The target was the magnesium transporter MgtE intracellular domain-containing protein from the Parcubacteria group.

Target sequence: MSKQILADLIKEKLGIADLSVEEQEKILLRLEEQILRRATLDILESLPAGEKAELEAIISASDDETIVRFLREKLGVNLDEVMTKTANEHLADLTNSD

Starting minibinder sequence: MTIEELRAKIREIERELSRSSDGEERYRLLMAYFDTLSELSDKLVPRQGVSVEDGLRLVKALARPYM

Folding the sequences together gives this model.
């Protein structure tokens, strides 16, 4: 599914289709940020203290690609699963509490 | 605000969103919701033994394509 089709579905679910394009895009950008922040917390909560220490050392010494590769390859974090899970949780929080 | 207070504020905004049909009101509620979530995450990251700065660096790194 293309990013645009997914974005259009999210706009409908959030009830924001009537807002200006600029406002809609700001909401989607802020939602993406919150998905990433929640995923970050979930990853940190999942790691033993020793692995957190290794991760912090890598963060201070490395570029973004190296950090992501470390999470995936050395720490065994399933990034696709975490991102999908956190996106679904946020959408549920915003739409299903009715 | 404490973590407990922030969680309560998040739940209240979610309830207000469930009642709202006005787009301008929804925009304001969503902005407040995102601001409150950001404040909460900034308080929760240090509880994991990680600085807020390092947590934000992880957020930035995860925004890149990782495949």
């Amino acid at each position: 599914m293309s990013k645009q089709i997914l974005a259009d579905l999210i706009k409908e679910k959030l009830g924001i289709a009537d807002l200006s394009v600029e406002e809609q895009e700001k909401i989607l950008l802020r939602l993406e940020e919150q998905i990433l922040r929640r995923a970050t917390l979930d990853i940190l909560e999942s790691l033993p203290a020793g692995e957190k220490a290794e991760l912090e050392a890598i963060i201070s010494a490395s570029d973004d690609e190296t950090i992501v590769r470390f999470l995936r390859e050395k720490l065994g974090v399933n990034l696709d699963e975490v991102m999908t899970k956190t996106a679904n949780e946020h959408l549920a929080d915003l739409t299903n509490s009715d | 605000m404490t973590i407990e207070e922030l969680r309560a504020k998040i739940r209240e905004i979610e309830r207000e969103l469930s009642r709202s049909s006005d787009g301008e009101e929804r925009y304001r509620l969503l902005m407040a919701y995102f601001d409150t979530l950001s404040e909460l995450s900034d308080k929760l990251v240090p509880r994991q033994g990680v600085s807020v700065e390092d947590g934000l660096r992880l957020v930035k790194a995860l925004a890149r394509p990782y495949m």

All structures and binding effects described here came from prediction rather than measurement.

## Round 1: G23A/L44G

In the binder's second helix, G23 grazed target L19, and L44 rested against target L41. With G23A/L44G in place, predicted binding was far weaker than for the starting design, which remained the baseline. A23 packed against L19, but G44 made no steady contact, and binder Q48 lost touch with target L44. Glycine strips away a hydrophobic side chain and tends to loosen a helix, which may have outweighed the small new contact.

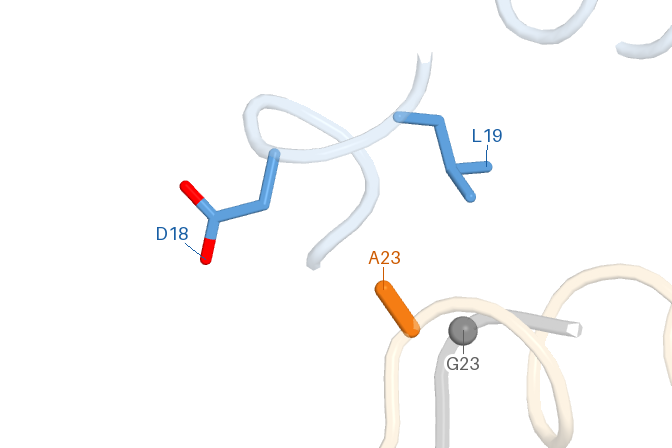
G23A beside target D18 and L19, with the old side chain in gray, the new one in orange and target residues in blue. Dashes in these pictures mark polar contacts in a single prediction; the text counts only contacts that most of the models share.

## Round 2: R26V/Q48I/L62F

Binder R26 hydrogen-bonded to the backbone of target L14. Binder Q48 lay against target L44 and E45 and bonded to K52, while L62, in the third helix, touched target L79. Predicted binding after R26V/Q48I/L62F was weaker, and the baseline stood. I48 added target L41, and F62 reached target I43 and L71, but neither V26 nor I48 could supply the former hydrogen bonds. The extra packing perhaps failed to repay that loss.

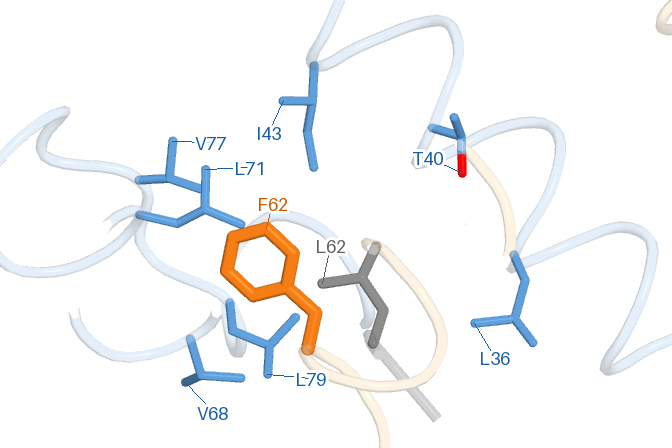
L62F among target residues including I43, L71 and L79.

## Round 3: L37G/K60R

Binder L37 leaned on target Q34, and binder K60 formed a salt bridge with target D64. The annotation for L37G/K60R was affinity-neutral in the prediction, so neither swap was kept. G37 and R60 only brushed their respective partners, while binder L30 picked up target L94. The original contacts seemed dispensable, or else the new one offset their loss.

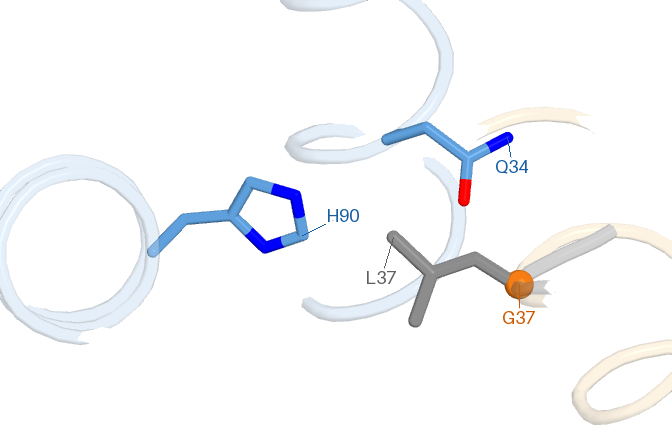
L37G near target Q34 and H90.

## Round 4: L58M/P65R

In the binder's third helix, L58 touched target T40, and P65 had no stable partner. Variant L58M/P65R, assessed against the target, gave a predicted gain in affinity and became the baseline. M58 kept T40 and extended to target I43, L44, L55, I59 and L71, a hydrophobic pocket that plausibly suited its long, flexible side chain. R65 packed on target V68, despite the like charge of target R72 nearby. Either swap, or both, could have supplied the gain.

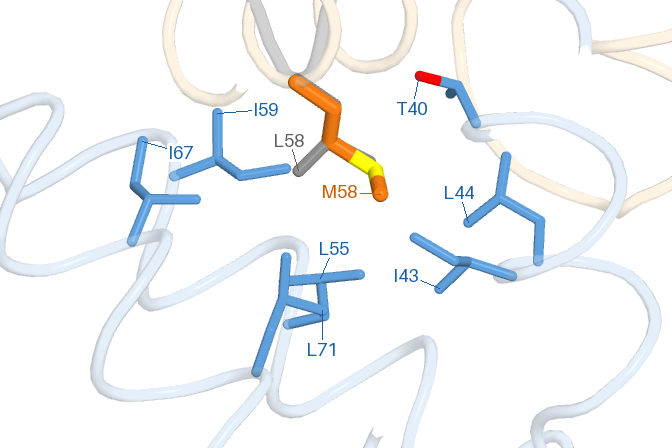
L58M with target T40, I43, L44, L55, I59, I67 and L71.

## Round 5: F34W/G55V/Y66V

Binder F34 nestled among target I27, R30, L31 and Q34, and binder G55 lay just within reach of target T40. Binder Y66 packed against target L79 and M83 and hydrogen-bonded to D80. F34W/G55V/Y66V amounted to a large predicted downgrade to binding and was discarded. No reliable complex emerged, so the new contacts were unknown. Added bulk at 34 or 55 may have crowded the interface, while valine could not reproduce the tyrosine's hydrogen bond.

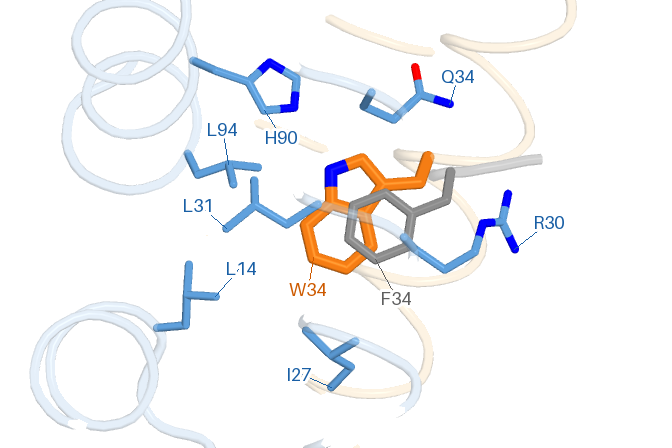
F34W with target residues including I27, R30, L31 and Q34.

## Round 6: E14L/A63G

E14, in the binder's first helix, sat close to the similarly charged target D93, and binder A63 skimmed target L36. With E14L/A63G in place, modelled binding was stronger, and both swaps joined the baseline. Binder L14 packed against target D93 and L94, while G63 stayed marginal. Binder Y33 also gained a hydrogen bond to target H90. Trading charge repulsion for hydrophobic contact was the likeliest explanation, although E14L was not tested alone.

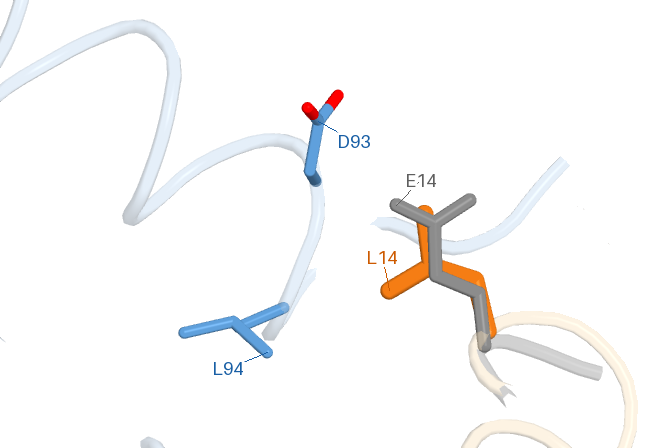
E14L beside target D93 and L94.

## Round 7: Y33V/L37G/K60R

Binder Y33 bonded to target H90 and packed on L94; binder L37 and K60 still met target Q34 and D64, respectively. Computed binding after Y33V/L37G/K60R was stronger, and all three swaps were carried forward. V33 and G37 made little contact, but R60 both packed against D64 and bridged to it. Binder E24 gained contact with target L19, and the backbone of binder F34 bonded to target R30.

Since L37G/K60R had been neutral in round 3, Y33V may have helped, perhaps by letting the helix settle differently. The baseline had changed in between, however, so the comparison did not isolate it.

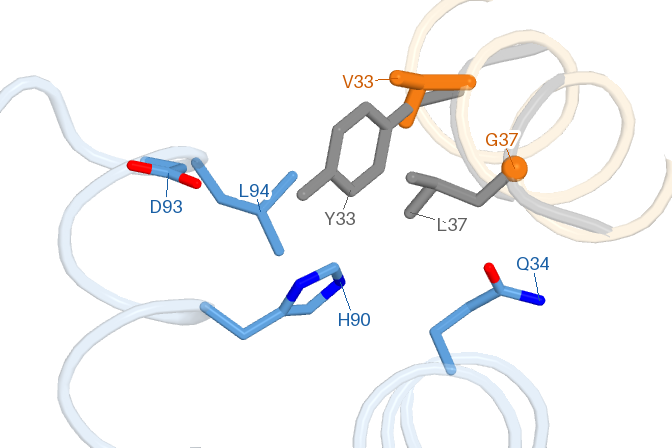
Y33V and L37G near target Q34, H90, D93 and L94.

## Round 8: S18T/M31Y

Binder S18 hydrogen-bonded to target N96, and binder M31 lay across target K26, I27 and R30. The predicted annotation for S18T/M31Y was strongly affinity-reducing, leaving the baseline unchanged. The variant could not be placed on the target with confidence. A rigid aromatic ring may have fitted poorly where methionine could bend, though threonine's extra methyl group could also have interfered.

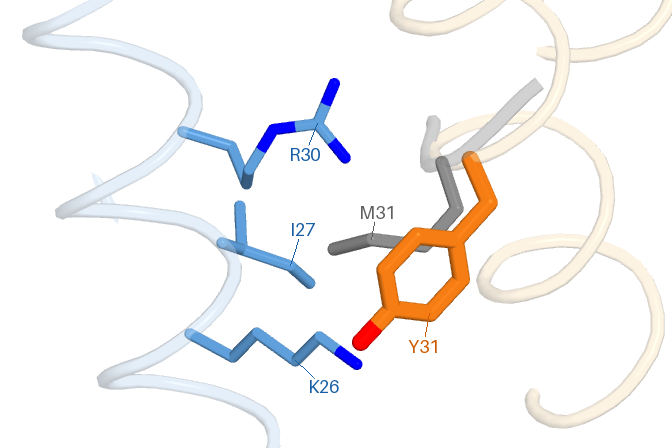
M31Y, laid onto the earlier design's pose, with target K26, I27 and R30.

## Round 9: E24R/D54N

Binder E24 touched target L19 near the acidic E23, and binder D54 touched target I59 and the acidic E56. Variant E24R/D54N showed essentially no change in computed affinity and was not retained. R24 formed a salt bridge with E23, and N54 hydrogen-bonded to target E56 and S60. Meanwhile, binder F34 lost its backbone bond to target R30, and binder M58 lost target L44. Those losses may have cancelled the benefit of better-matched charges.

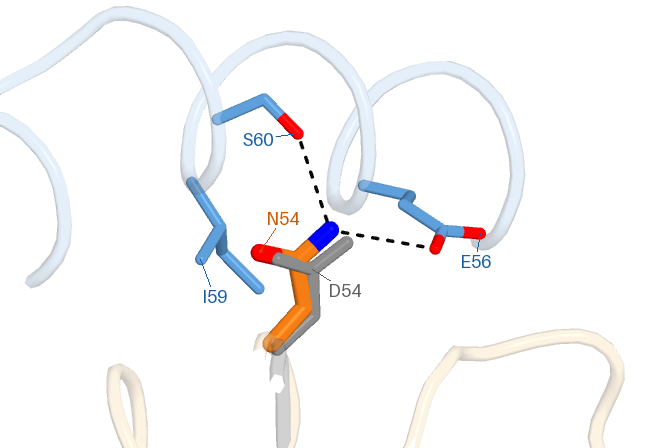
D54N beside target E56, I59 and S60.

## Round 10: D35S/M58S

Binder D35 formed a salt bridge with target R30, and binder M58 occupied the pocket running from target T40 to L71. D35S/M58S came out as a major downgrade to predicted binding and was dropped. S35 barely reached R30, S58 retained only target I59, and the binder shifted position. Serine was probably too short and polar for the pocket, consistent with the earlier gain that included methionine, but the broken salt bridge could also have contributed.

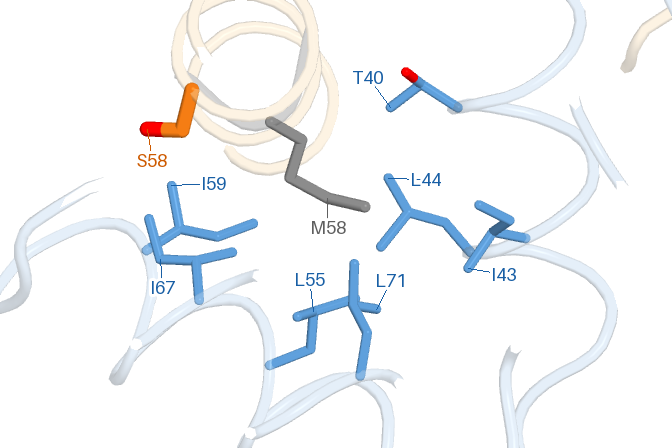
M58S with target T40, I43, L44, L55, I59, I67 and L71.

## Round 11: Q48K/A61R

Binder Q48 packed on target L44 and E45 and bonded to K52, while binder A61 sat against target D64 and I67. With Q48K/A61R in place, binding was predicted to be much weaker, so the baseline held. K48 kept only E45. R61 bridged to D64 and bonded to the backbone of target I59 and S62, but binder S51 and D54 lost contacts with target E56 and I59, respectively. The long arginine may have displaced its neighbors, and lysine was a poor chemical partner for K52.

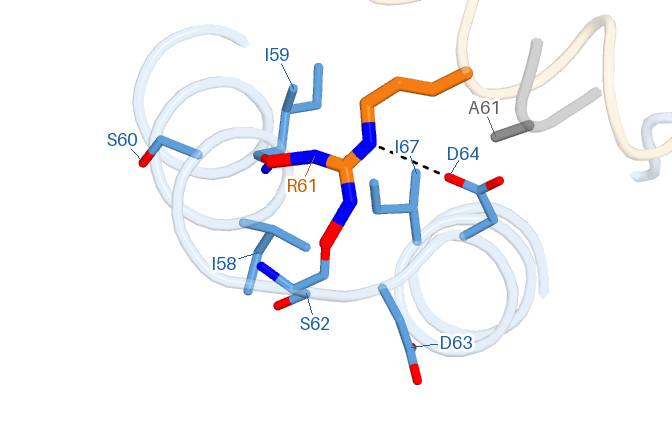
A61R near target residues including I59, S62, D64 and I67.

## Round 12: R26D/V50I

Binder R26 bonded to the backbone of target L14, and V50, in a binder loop, touched target L44 and E56. Predicted binding after R26D/V50I was far weaker, and the pair was set aside. No dependable binding arrangement was found. Aspartate could not replace arginine as a hydrogen-bond donor, a more obvious chemical disruption than the single carbon added at 50, although the effects were not separated.

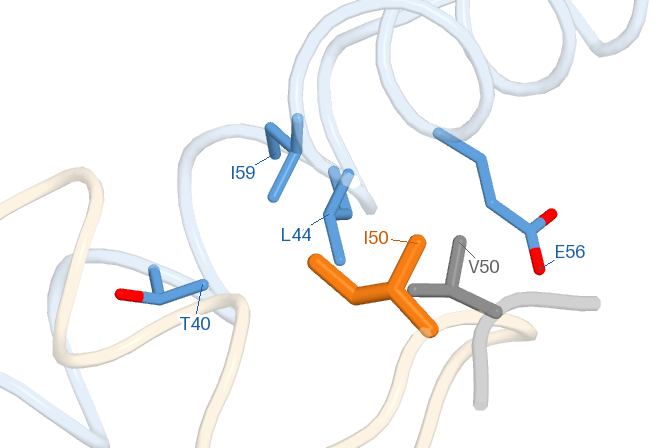
V50I among target T40, L44, E56 and I59.

## Round 13: R26Q/F34I

Binder R26 again held the target's L14 backbone, while binder F34 contacted target I27, R30, L31, Q34 and, by now, L94. R26Q/F34I was annotated as sharply affinity-reducing in the prediction and was not adopted. Its position on the target was uncertain. Glutamine could donate a hydrogen bond but perhaps lacked the reach, and branched isoleucine may have been a poor substitute for a flat ring.

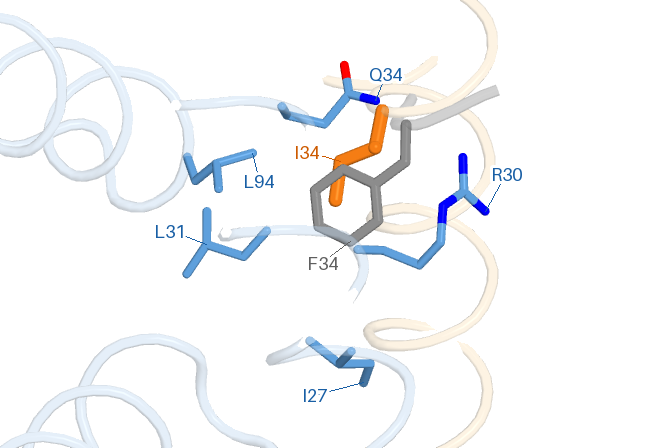
F34I, laid onto the earlier design's pose, with target I27, R30, L31, Q34 and L94.

## Round 14: R26E/Y27M

Next to binder R26 and its bond to target L14, binder Y27 covered target L19, E23 and I27. Variant R26E/Y27M gave a large loss in predicted affinity, and the baseline stayed. The modelling yielded no trustworthy complex. Every replacement of R26 had now accompanied a loss, suggesting that arginine mattered there, but each came with other swaps, here the removal of a broad aromatic surface.

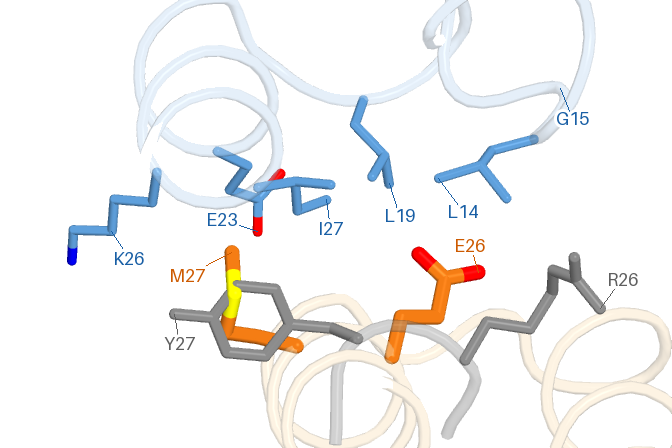
R26E and Y27M near target L14, G15, L19, E23, K26 and I27.

## Round 15: V59A/R60M/A61S

In the binder's third helix, V59 packed on target L36 and R37, R60 bridged to target D64, and A61 touched target D64 and I67. V59A/R60M/A61S represented a steep downgrade to modelled binding and was rejected. A59 and S61 scarcely met the target, while M60 packed on L36 in place of the salt bridge. Binder M58 also lost target L44. Together, the swaps probably loosened this helix's hold.

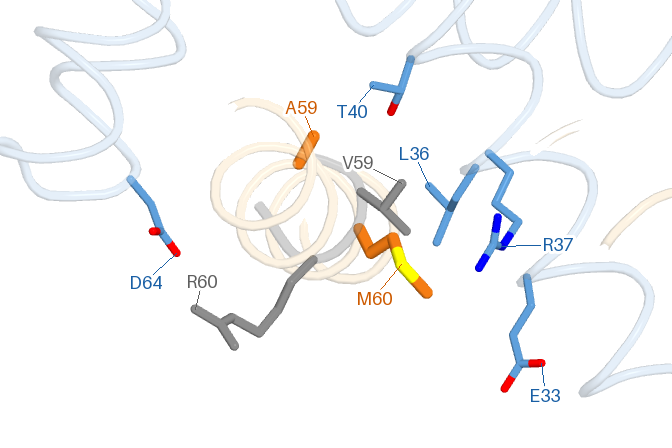
V59A and R60M with target E33, L36, R37, T40 and D64.

## Round 16: F34Q/Q48D

Binder F34 sat in the patch around target I27 and L31, and binder Q48 met target L44, E45 and K52. With F34Q/Q48D in place, computed binding was far weaker, and neither swap was kept. No credible bound structure resulted. Glutamine offered little hydrophobic surface, and aspartate may have been repelled by E45. Tryptophan, isoleucine and glutamine at 34 had all appeared in heavy losses, hinting at a close fit for phenylalanine without proving it.

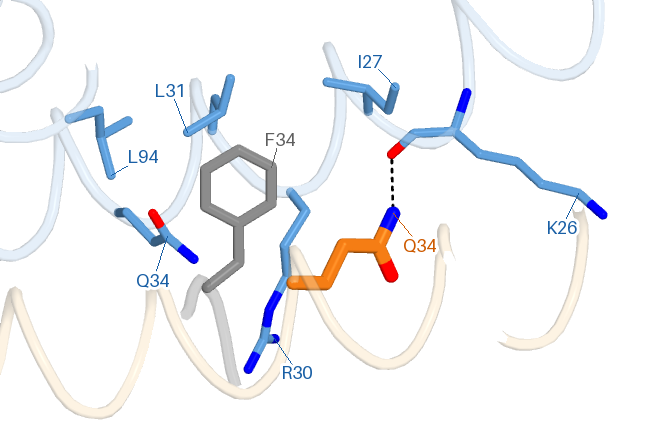
F34Q among target K26, I27, R30, L31, Q34 and L94.

## Round 17: D42E/L56Q

Binder D42 formed a salt bridge with target R37, which binder L56 only grazed. Predicted binding after D42E/L56Q was about the same, so the baseline was retained. E42 and Q56 made only glancing contact with R37, and binder S41 lost its hydrogen bond to it. These polar links apparently contributed little, or were compensated elsewhere.

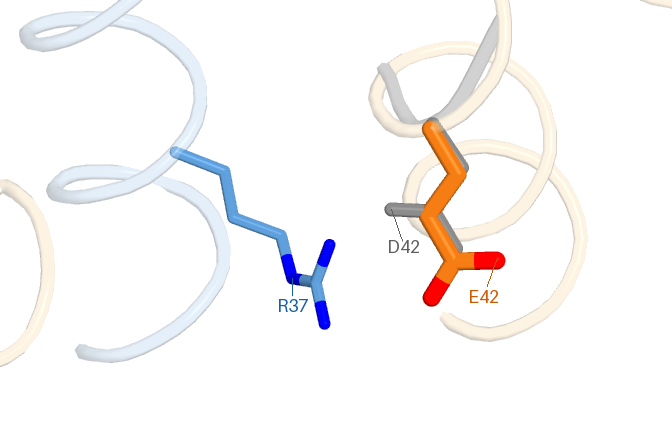
D42E beside target R37.

## Round 18: R57K/Y66L

Binder R57 packed on target I59 and bonded to the backbone of I59 and S62. Binder Y66 touched target L79 and M83 and bonded to D80. The computed annotation for R57K/Y66L was affinity-neutral, and the baseline did not change. K57 preserved the backbone bonds and added target S60, whereas L66 kept only M83. Lysine seemed an adequate donor, and the tyrosine's hydrogen bond appeared nonessential.

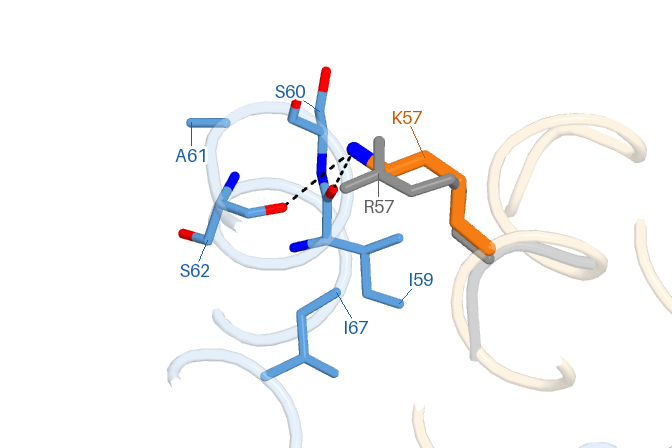
R57K near target I59, S60, A61, S62 and I67.

## The resulting design

The best design was the baseline from round 7, carrying E14L/Y33V/L37G/L58M/K60R/A63G/P65R. It was predicted to bind far better than the starting design, with a confidently modelled interface.

Final sequence: MTIEELRAKIREILRELSRSSDGEERYRLLMAVFDTGSELSDKLVPRQGVSVEDGLRMVRALGRRYM

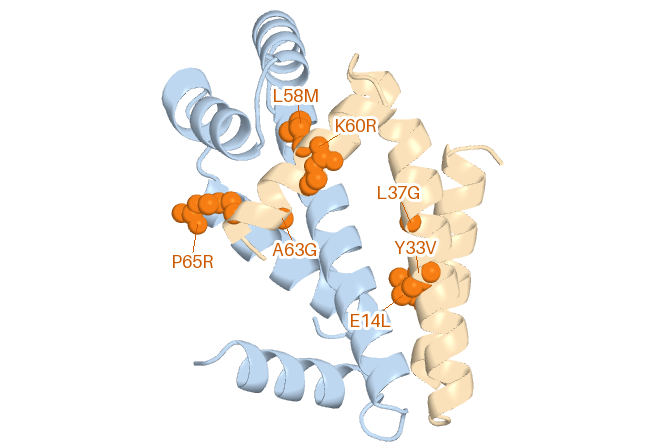
The final complex, with the target in pale blue, the binder in pale orange and side chains that differ from the start as orange spheres.

## What the target wanted

The predictions favored hydrophobic anchors on the binder's second and third helices, although combined swaps left each position's role an inference. Binder position 58 suited a long, flexible methionine in the pocket lined by target I43, L44, L55, I59 and L71. Position 34 suited phenylalanine against target I27 and L31, supported by binder Y27 and M31. Binder L44 and V59 supplied further packing, and a small alanine fitted at 61. Near target D93 and L94, leucine at binder position 14 was preferred to an acid.

Among polar contacts, the predictions favored keeping binder R26 for the target's L14 backbone, Q48 for target K52 and D35 for target R30, along with a basic residue at 60 facing target D64. Binder positions 37, 42, 57 and 66 were more forgiving.

The changes to avoid were shrinking the hydrophobic anchors, making them polar, replacing R26 or F34, and adding bulk at 31 or 61. Extra salt bridges and hydrogen bonds brought no predicted benefit when packing elsewhere was lost.